# Minibinder design against a glycosyl transferase family 28 domain protein

The target is a glycosyl transferase family 28 C-terminal domain-containing protein from Gammaproteobacteria.

Target sequence: MILLLLGTNPYPFNRLLHAVDEWAKNNDQYIVAQTGHTPTDNVSIECHDFVDYSQIIEWIKQAEIVICQGGFGSIKDCIKYNKSIIAVPRNPEYNECQDSQIELVEALAEEGRIIPLYDVENLHDVIKQAVKFSPPESMISEIPVLVADTINEYIGLASK

Starting binder: SDEPLDLFRSFLSAVAEYLEKGLEEEIEDAHRSFYLETVILAHRYGFRSARDVFNEMVRRYRAS

A model of the two together, with the target as the first chain:
Amino acid sequence: MILLLLGTNPYPFNRLLHAVDEWAKNNDQYIVAQTGHTPTDNVSIECHDFVDYSQIIEWIKQAEIVICQGGFGSIKDCIKYNKSIIAVPRNPEYNECQDSQIELVEALAEEGRIIPLYDVENLHDVIKQAVKFSPPESMISEIPVLVADTINEYIGLASK
Amino acid sequence: SDEPLDLFRSFLSAVAEYLEKGLEEEIEDAHRSFYLETVILAHRYGFRSARDVFNEMVRRYRAS
């Protein structure tokens, strides 16, 4: 299964939804989309506008690949489960968001944590790359250990 | 700019509050958010990695 997450941003992400739907017509693949505020009138893939957070997490766990809008919250949820993530930044020039998502997507791509998709024409090639992608070990799991003494000192000062 | 130190202090304050209240899921979520913010800072300020940003945060915190 491929999971498409458009998030809950009030701006439509038509560019991505339509690219994935078109790709699905030529690539017999099961796709589930959480679409939020993006219209689905002419879309053939399975779409759900808004679902409970527990359902989102269940789909993230099940997915082989997550195609994710470049939002901080959506990416954070996918990283929690070490998924192969294709991150697609929303662009205000296309009326897809108020604030560009390019910085976060570029930063995560530089860290090797996600596969970026800037131009949806590359969707097929990026999906093929994502099938073979394993995100590298990151410091995210090390942070609790690395900061434990500092947190305990901070708590000690606050409690006394 | 003290942006790395400000982020680190905000993170410590958030985790301390969540620990006091027993909010385990919020603590884990705070660590994930903190990681993503360090990745952004690494990119923005030309650090080699999020880990290098973290080392600088600790250095500034100890000096403050």

All structures and binding effects described here are inferred by computation, not observed in experiments.

## Helix 2 and the flanking helices

The first design makes the change L36E in the binder's second helix, where Leu36 rests against the target's Phe72, Lys76 and Leu108. Predicted affinity decreases sharply, and the starting binder remains the incumbent. No reliable bound structure emerges. Burying a carboxylate among largely nonpolar groups probably costs more than the nearby lysine can repay.

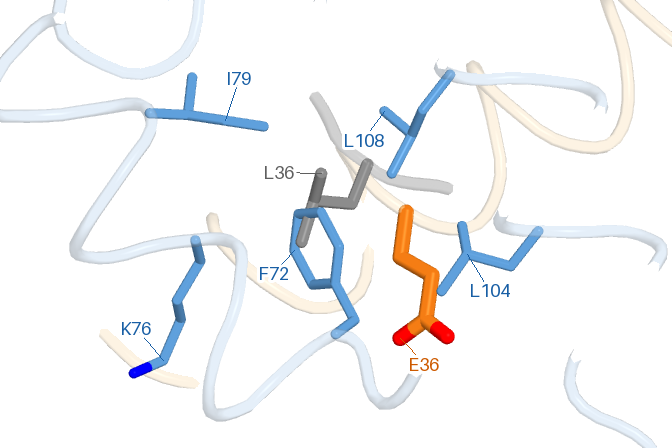
L36E near Phe72, Lys76 and Leu108, with the old side chain in gray, the new one in orange and target residues in blue. In every panel, a dashed line is a polar contact in that particular model; the text goes by what most predictions agree on, which may be fewer bonds.

L19V shortens a helix 1 leucine that only grazes the target's Ile151 and Ile155. Computed binding is essentially unchanged, so the incumbent stays. Val19 settles against Ile155, apparently trading one modest hydrophobic contact for another.

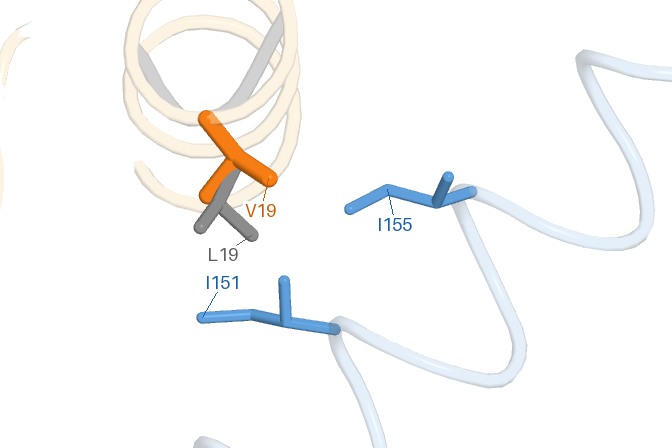
L19V beside target Ile151 and Ile155.

The next design combines S33W, V39Y and R48V. Binder Ser33 touches the target's Phe72 and hydrogen-bonds to Lys76, Val39 lies against Ala107, Leu108 and Glu111, and the loop residue Arg48 brushes Glu111. The combination underperforms badly in silico and is dropped. Its placement on the target is uncertain. Aromatic rings may crowd sites that held small side chains, but no single change can be blamed.

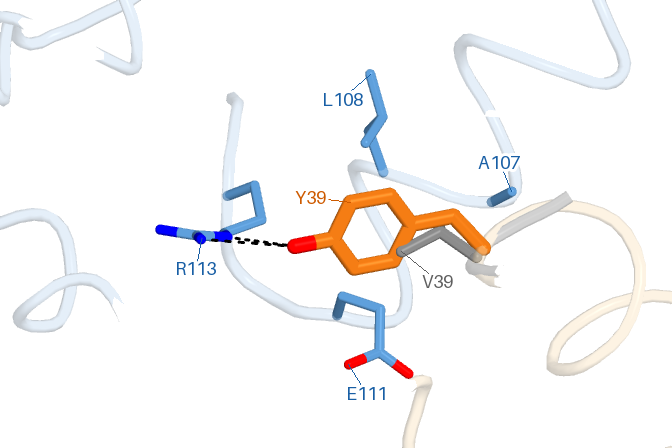
V39Y with target Ala107, Leu108, Glu111 and Arg113.

S33A, F54Q and Y61M come together. Besides Ser33, they replace two helix 3 aromatics: Phe54, which meets the target's Met139, Leu146 and Val147, and Tyr61, which meets Thr150. Computed binding goes far down, and the incumbent stands. Ala33 keeps Phe72 but cannot hydrogen-bond to Lys76, Gln54 just skims Ile143 and Leu146, and Met61 shifts to Tyr154. Binder His43 also loses its hydrogen bond to Glu106. The lost hydrophobic contact at position 54 is a plausible cause, though it is not isolated.

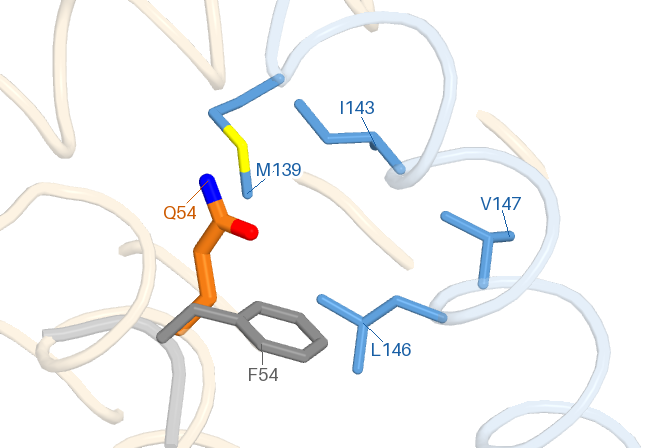
F54Q among target Met139, Ile143, Leu146 and Val147.

Another design carries R32V, L36H and Y61K. Binder Arg32 runs along the target's Lys76, Lys80 and Ile140, with its positive charge close to that of Lys80. Leu36 sits by Phe72, Lys76 and Leu108, and Tyr61 by Thr150. The set is predicted to impair binding severely and is discarded. The model finds no convincing docking. A polar side chain at 36 would echo L36E, although the other changes may contribute.

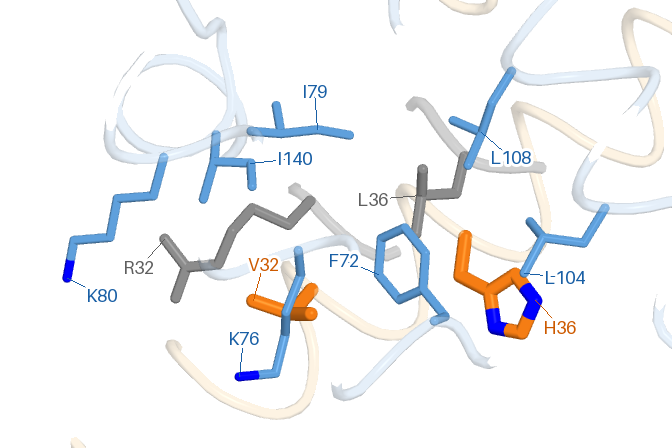
L36H and R32V with target Phe72, Lys76, Lys80, Leu108 and Ile140.

## Helix 1 and the polar contacts

F8Y adds a hydroxyl to binder Phe8, which leans on the target's Thr150. Predicted affinity increases, and this design becomes the incumbent. Tyr8 makes only glancing contact with Val147 and Thr150, while binder Phe11 gains contact with Ile143 and binder Tyr35 loses it. The helices may settle a little differently, but the contacts do not clearly explain the gain.

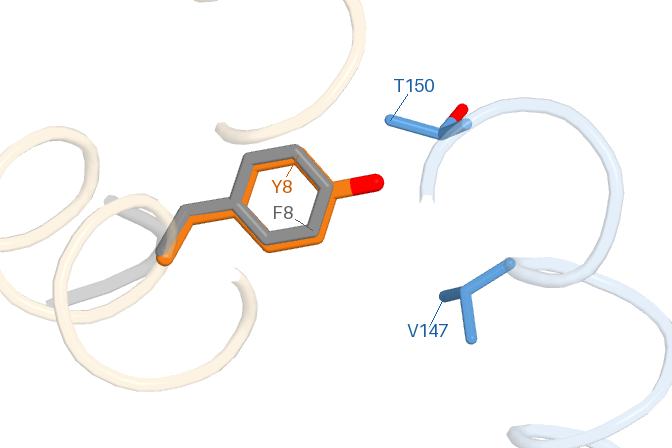
F8Y near target Val147 and Thr150.

With Tyr8 in place, R32L, Y35I and R44N alter helix 2. Binder Arg32 lies along the target's Lys76, Lys80 and Ile140, Tyr35 covers Ser138, Met139 and Ile140, and Arg44 forms a salt bridge with Glu103. The design is predicted to destabilize the complex greatly and is not kept. It has no dependable binding mode. Losing a broad aromatic surface or a charge pair could each matter, and this design cannot separate them.

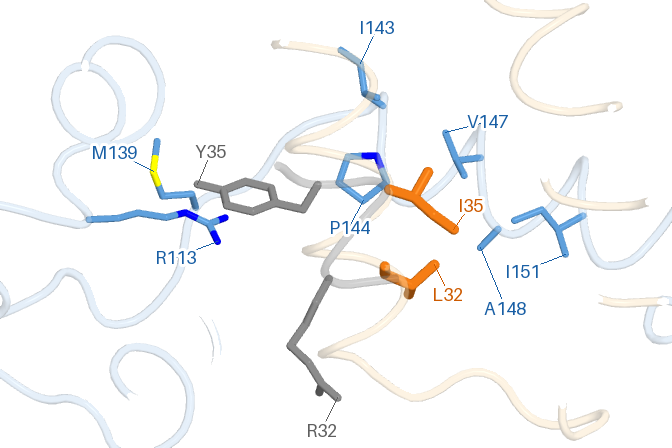
Y35I and R32L, with target residues including Met139, Ile143, Pro144 and Val147.

L19R puts a long, charged side chain where binder Leu19 lightly touches the target's Ile151 and Ile155. Predicted affinity holds level, and Leu19 is retained. Arg19 lies against Ile155 and hydrogen-bonds to Asn152. The position is probably exposed enough to accept a charge, and an exposed hydrogen bond often adds little because water competes for it.

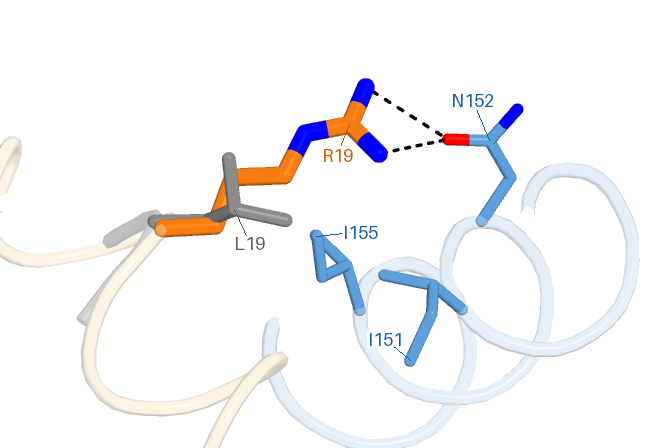
L19R with target Ile151, Asn152 and Ile155.

R9Y, S49R and R51P are applied as a group. Binder Arg9 has no consistent target partner, and the loop residue Ser49 grazes Glu111. Arg51, in helix 3, contacts Met139 and forms a salt bridge with Glu142. Computed binding goes down steeply, leaving the incumbent in place. No trustworthy complex is obtained. Proline removes the salt bridge and might distort the start of the helix, but its share of the loss is unknown.

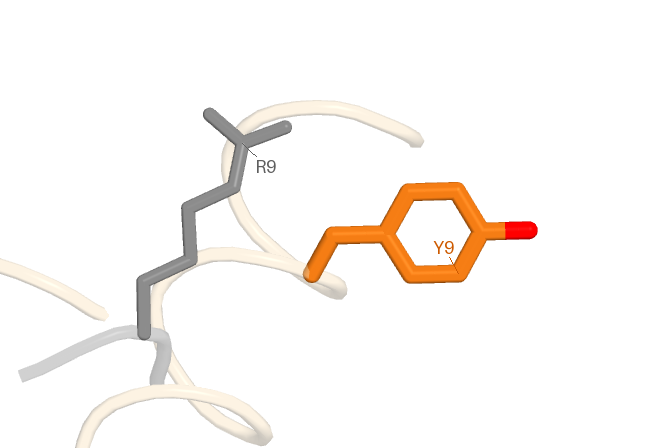
R9Y laid onto the earlier design's pose, with no target residue close enough to draw.

R44N is next made alone, replacing the binder arginine that pairs with the target's Glu103. It is predicted to impair binding drastically and is rejected. The binder's position becomes uncertain. Asparagine is shorter and neutral, so the lost salt bridge is the likely reason. This change could by itself account for the earlier result with R32L and Y35I, leaving their effects unresolved.

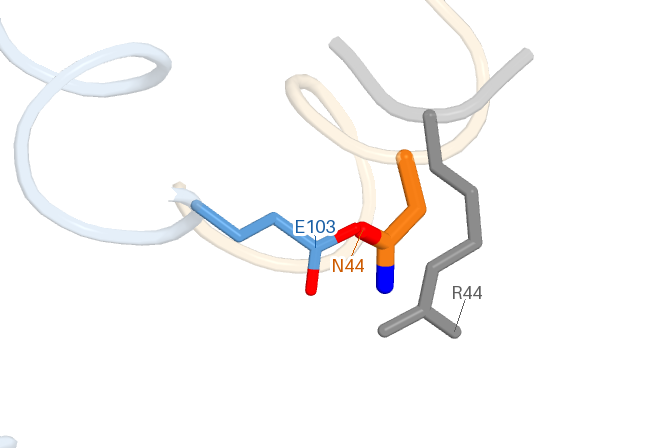
R44N laid onto the earlier design's pose, next to target Glu103.

## The Phe72 and Tyr154 surfaces

L36I moves the branch point of the binder side chain that contacts the target's Phe72, Lys76 and Leu108. The design outperforms the incumbent in silico and replaces it, carrying Tyr8 and Ile36 forward. Ile36 keeps Phe72 and Lys76 and exchanges Leu108 for Ile79, while binder His43 gives up its hydrogen bond to Glu106. Unlike glutamate or histidine, isoleucine keeps the site nonpolar, and its shape presumably fits better than leucine's.

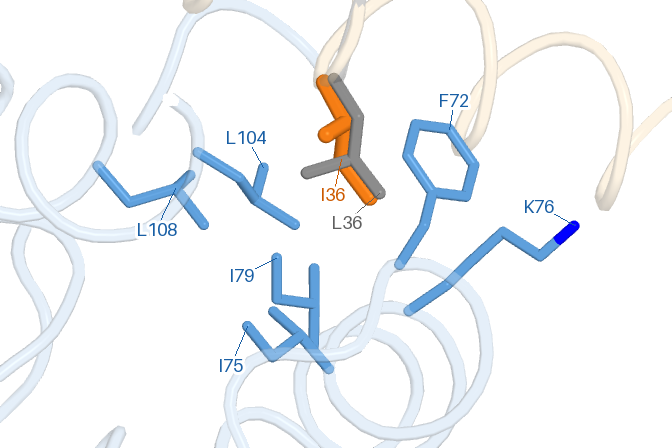
L36I amid target Phe72, Lys76, Ile79 and Leu108.

L12R, F34L and H43G span two helices. Binder Leu12 nestles among the target's Thr150, Ile151 and Tyr154, Phe34 meets Ile143, and His43 touches Glu106 and Ala107 while hydrogen-bonding to Glu110. Predicted affinity decreases heavily, and the changes are set aside. The complex cannot be modelled with confidence. A charge in a hydrophobic patch, a smaller contact at 34 and a helix-weakening glycine are all possible causes.

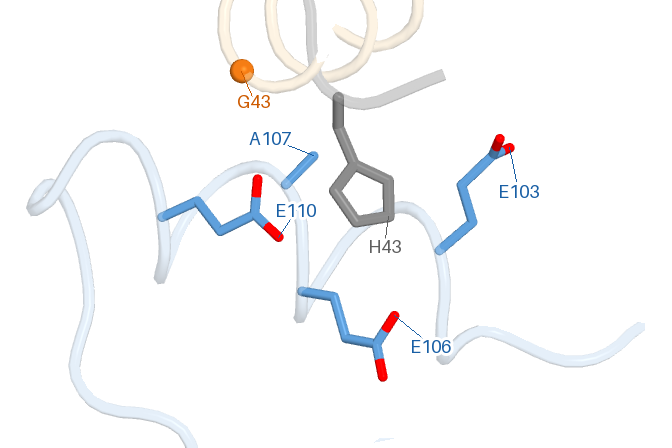
H43G laid onto the earlier design's pose, with target Glu103, Glu106, Ala107 and Glu110.

Y61F removes the hydroxyl from binder Tyr61, a neighbor of the target's Thr150. The design performs on a par with the incumbent in silico, and Tyr61 stays. Phe61 keeps Thr150 and also reaches Tyr154, which suggests that the hydroxyl is dispensable and the added contact worth little.

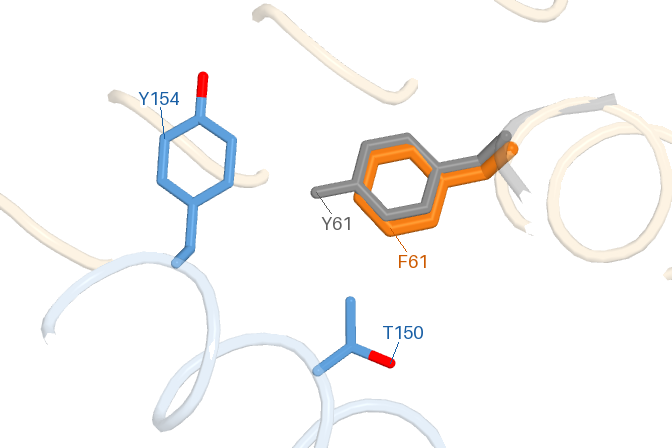
Y61F beside target Thr150 and Tyr154.

L19R returns, now alongside Ile36, with binder Leu19 still at the fringe of the target's Ile151 and Ile155. Computed binding again scarcely moves, and the incumbent is kept. Arg19 repeats its Ile155 contact and its hydrogen bond to Asn152, supporting the view that this position is tolerant.

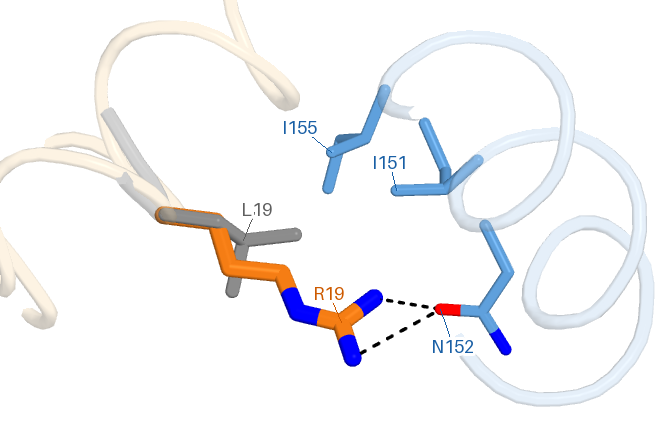
L19R alongside target Ile151, Asn152 and Ile155.

## The Leu104 surface and the edge of helix 1

P4F, V39A and I40V make up the next design. Binder Pro4 has no lasting contact with the target, Val39 faces Ala107, Leu108 and Glu111, and Ile40 rests on Leu104. The combination is predicted to stabilize the complex and becomes the incumbent. Phe4 finds no regular partner, Ala39 retains only Glu111, and Val40 touches Glu103 and Leu104. Elsewhere, binder Tyr35 now contacts and hydrogen-bonds to Glu111, Thr38 meets Met139, and Arg32 leaves Ile140. Smaller side chains may let helix 2 seat more closely, though the gain can be credited only to the three changes together.

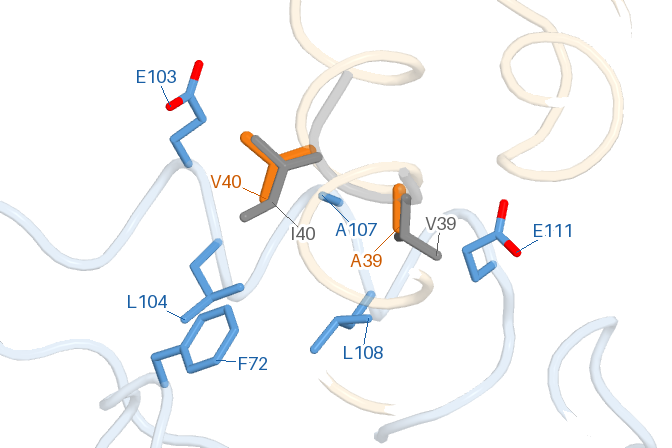
I40V and V39A with target Glu103, Leu104, Ala107, Leu108 and Glu111.

R9V replaces binder Arg9, which now just reaches the target's Tyr154. The change is predicted to leave binding about the same and is not adopted. Val9 skims Tyr154 equally lightly, so this position probably contributes little.

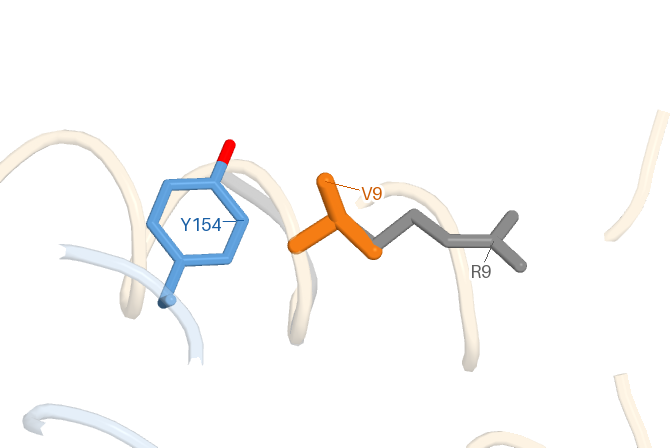
R9V near target Tyr154.

## The resulting interface

The best design overall carries P4F, F8Y, L36I, V39A and I40V. Its predicted affinity is far above that of the starting binder, and its interface is modelled with confidence.

Final binder: SDEFLDLYRSFLSAVAEYLEKGLEEEIEDAHRSFYIETAVLAHRYGFRSARDVFNEMVRRYRAS

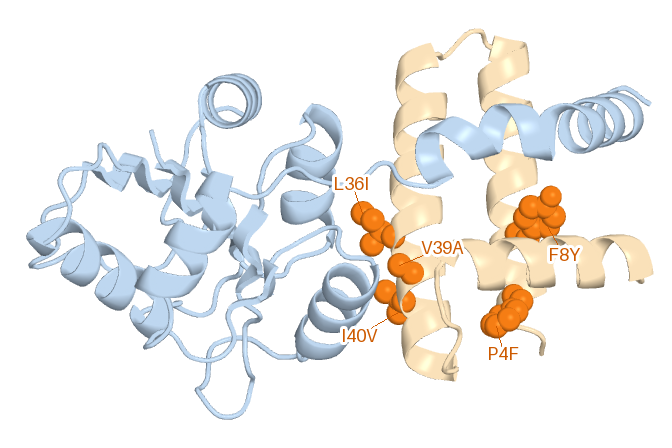
The whole final complex, with the target in pale blue, the binder in pale orange and side chains that differ from the start as orange spheres.

The clearest preferences lie on binder helix 2. The predictions favor a branched hydrophobic residue at 36, isoleucine over leucine, against the target's Phe72, Lys76 and Ile79. They also favor arginine at 44 to pair with Glu103. Small nonpolar residues at 39 and 40 are favored as a set with Phe4, and in that setting Tyr35 hydrogen-bonds to Glu111.

On helix 1, the predictions prefer tyrosine to phenylalanine at 8, near Val147. Binder Leu12, Phe34 and Phe54 cover the target's largely nonpolar stretch from Met139 to Tyr154, while Ser33, His43 and Arg51 make polar links to Lys76, Glu110 and Glu142. These six residues seem worth keeping, although they were changed only in combinations. Positions 9 and 19 look permissive, and 61 accepts either tyrosine or phenylalanine.

The predictions argue most directly against an acidic residue at 36 and against losing the salt bridge at 44. More tentatively, they discourage bulky rings at 33 and 39, charged or polar residues at 12 and 54, and glycine or proline at helical contact positions.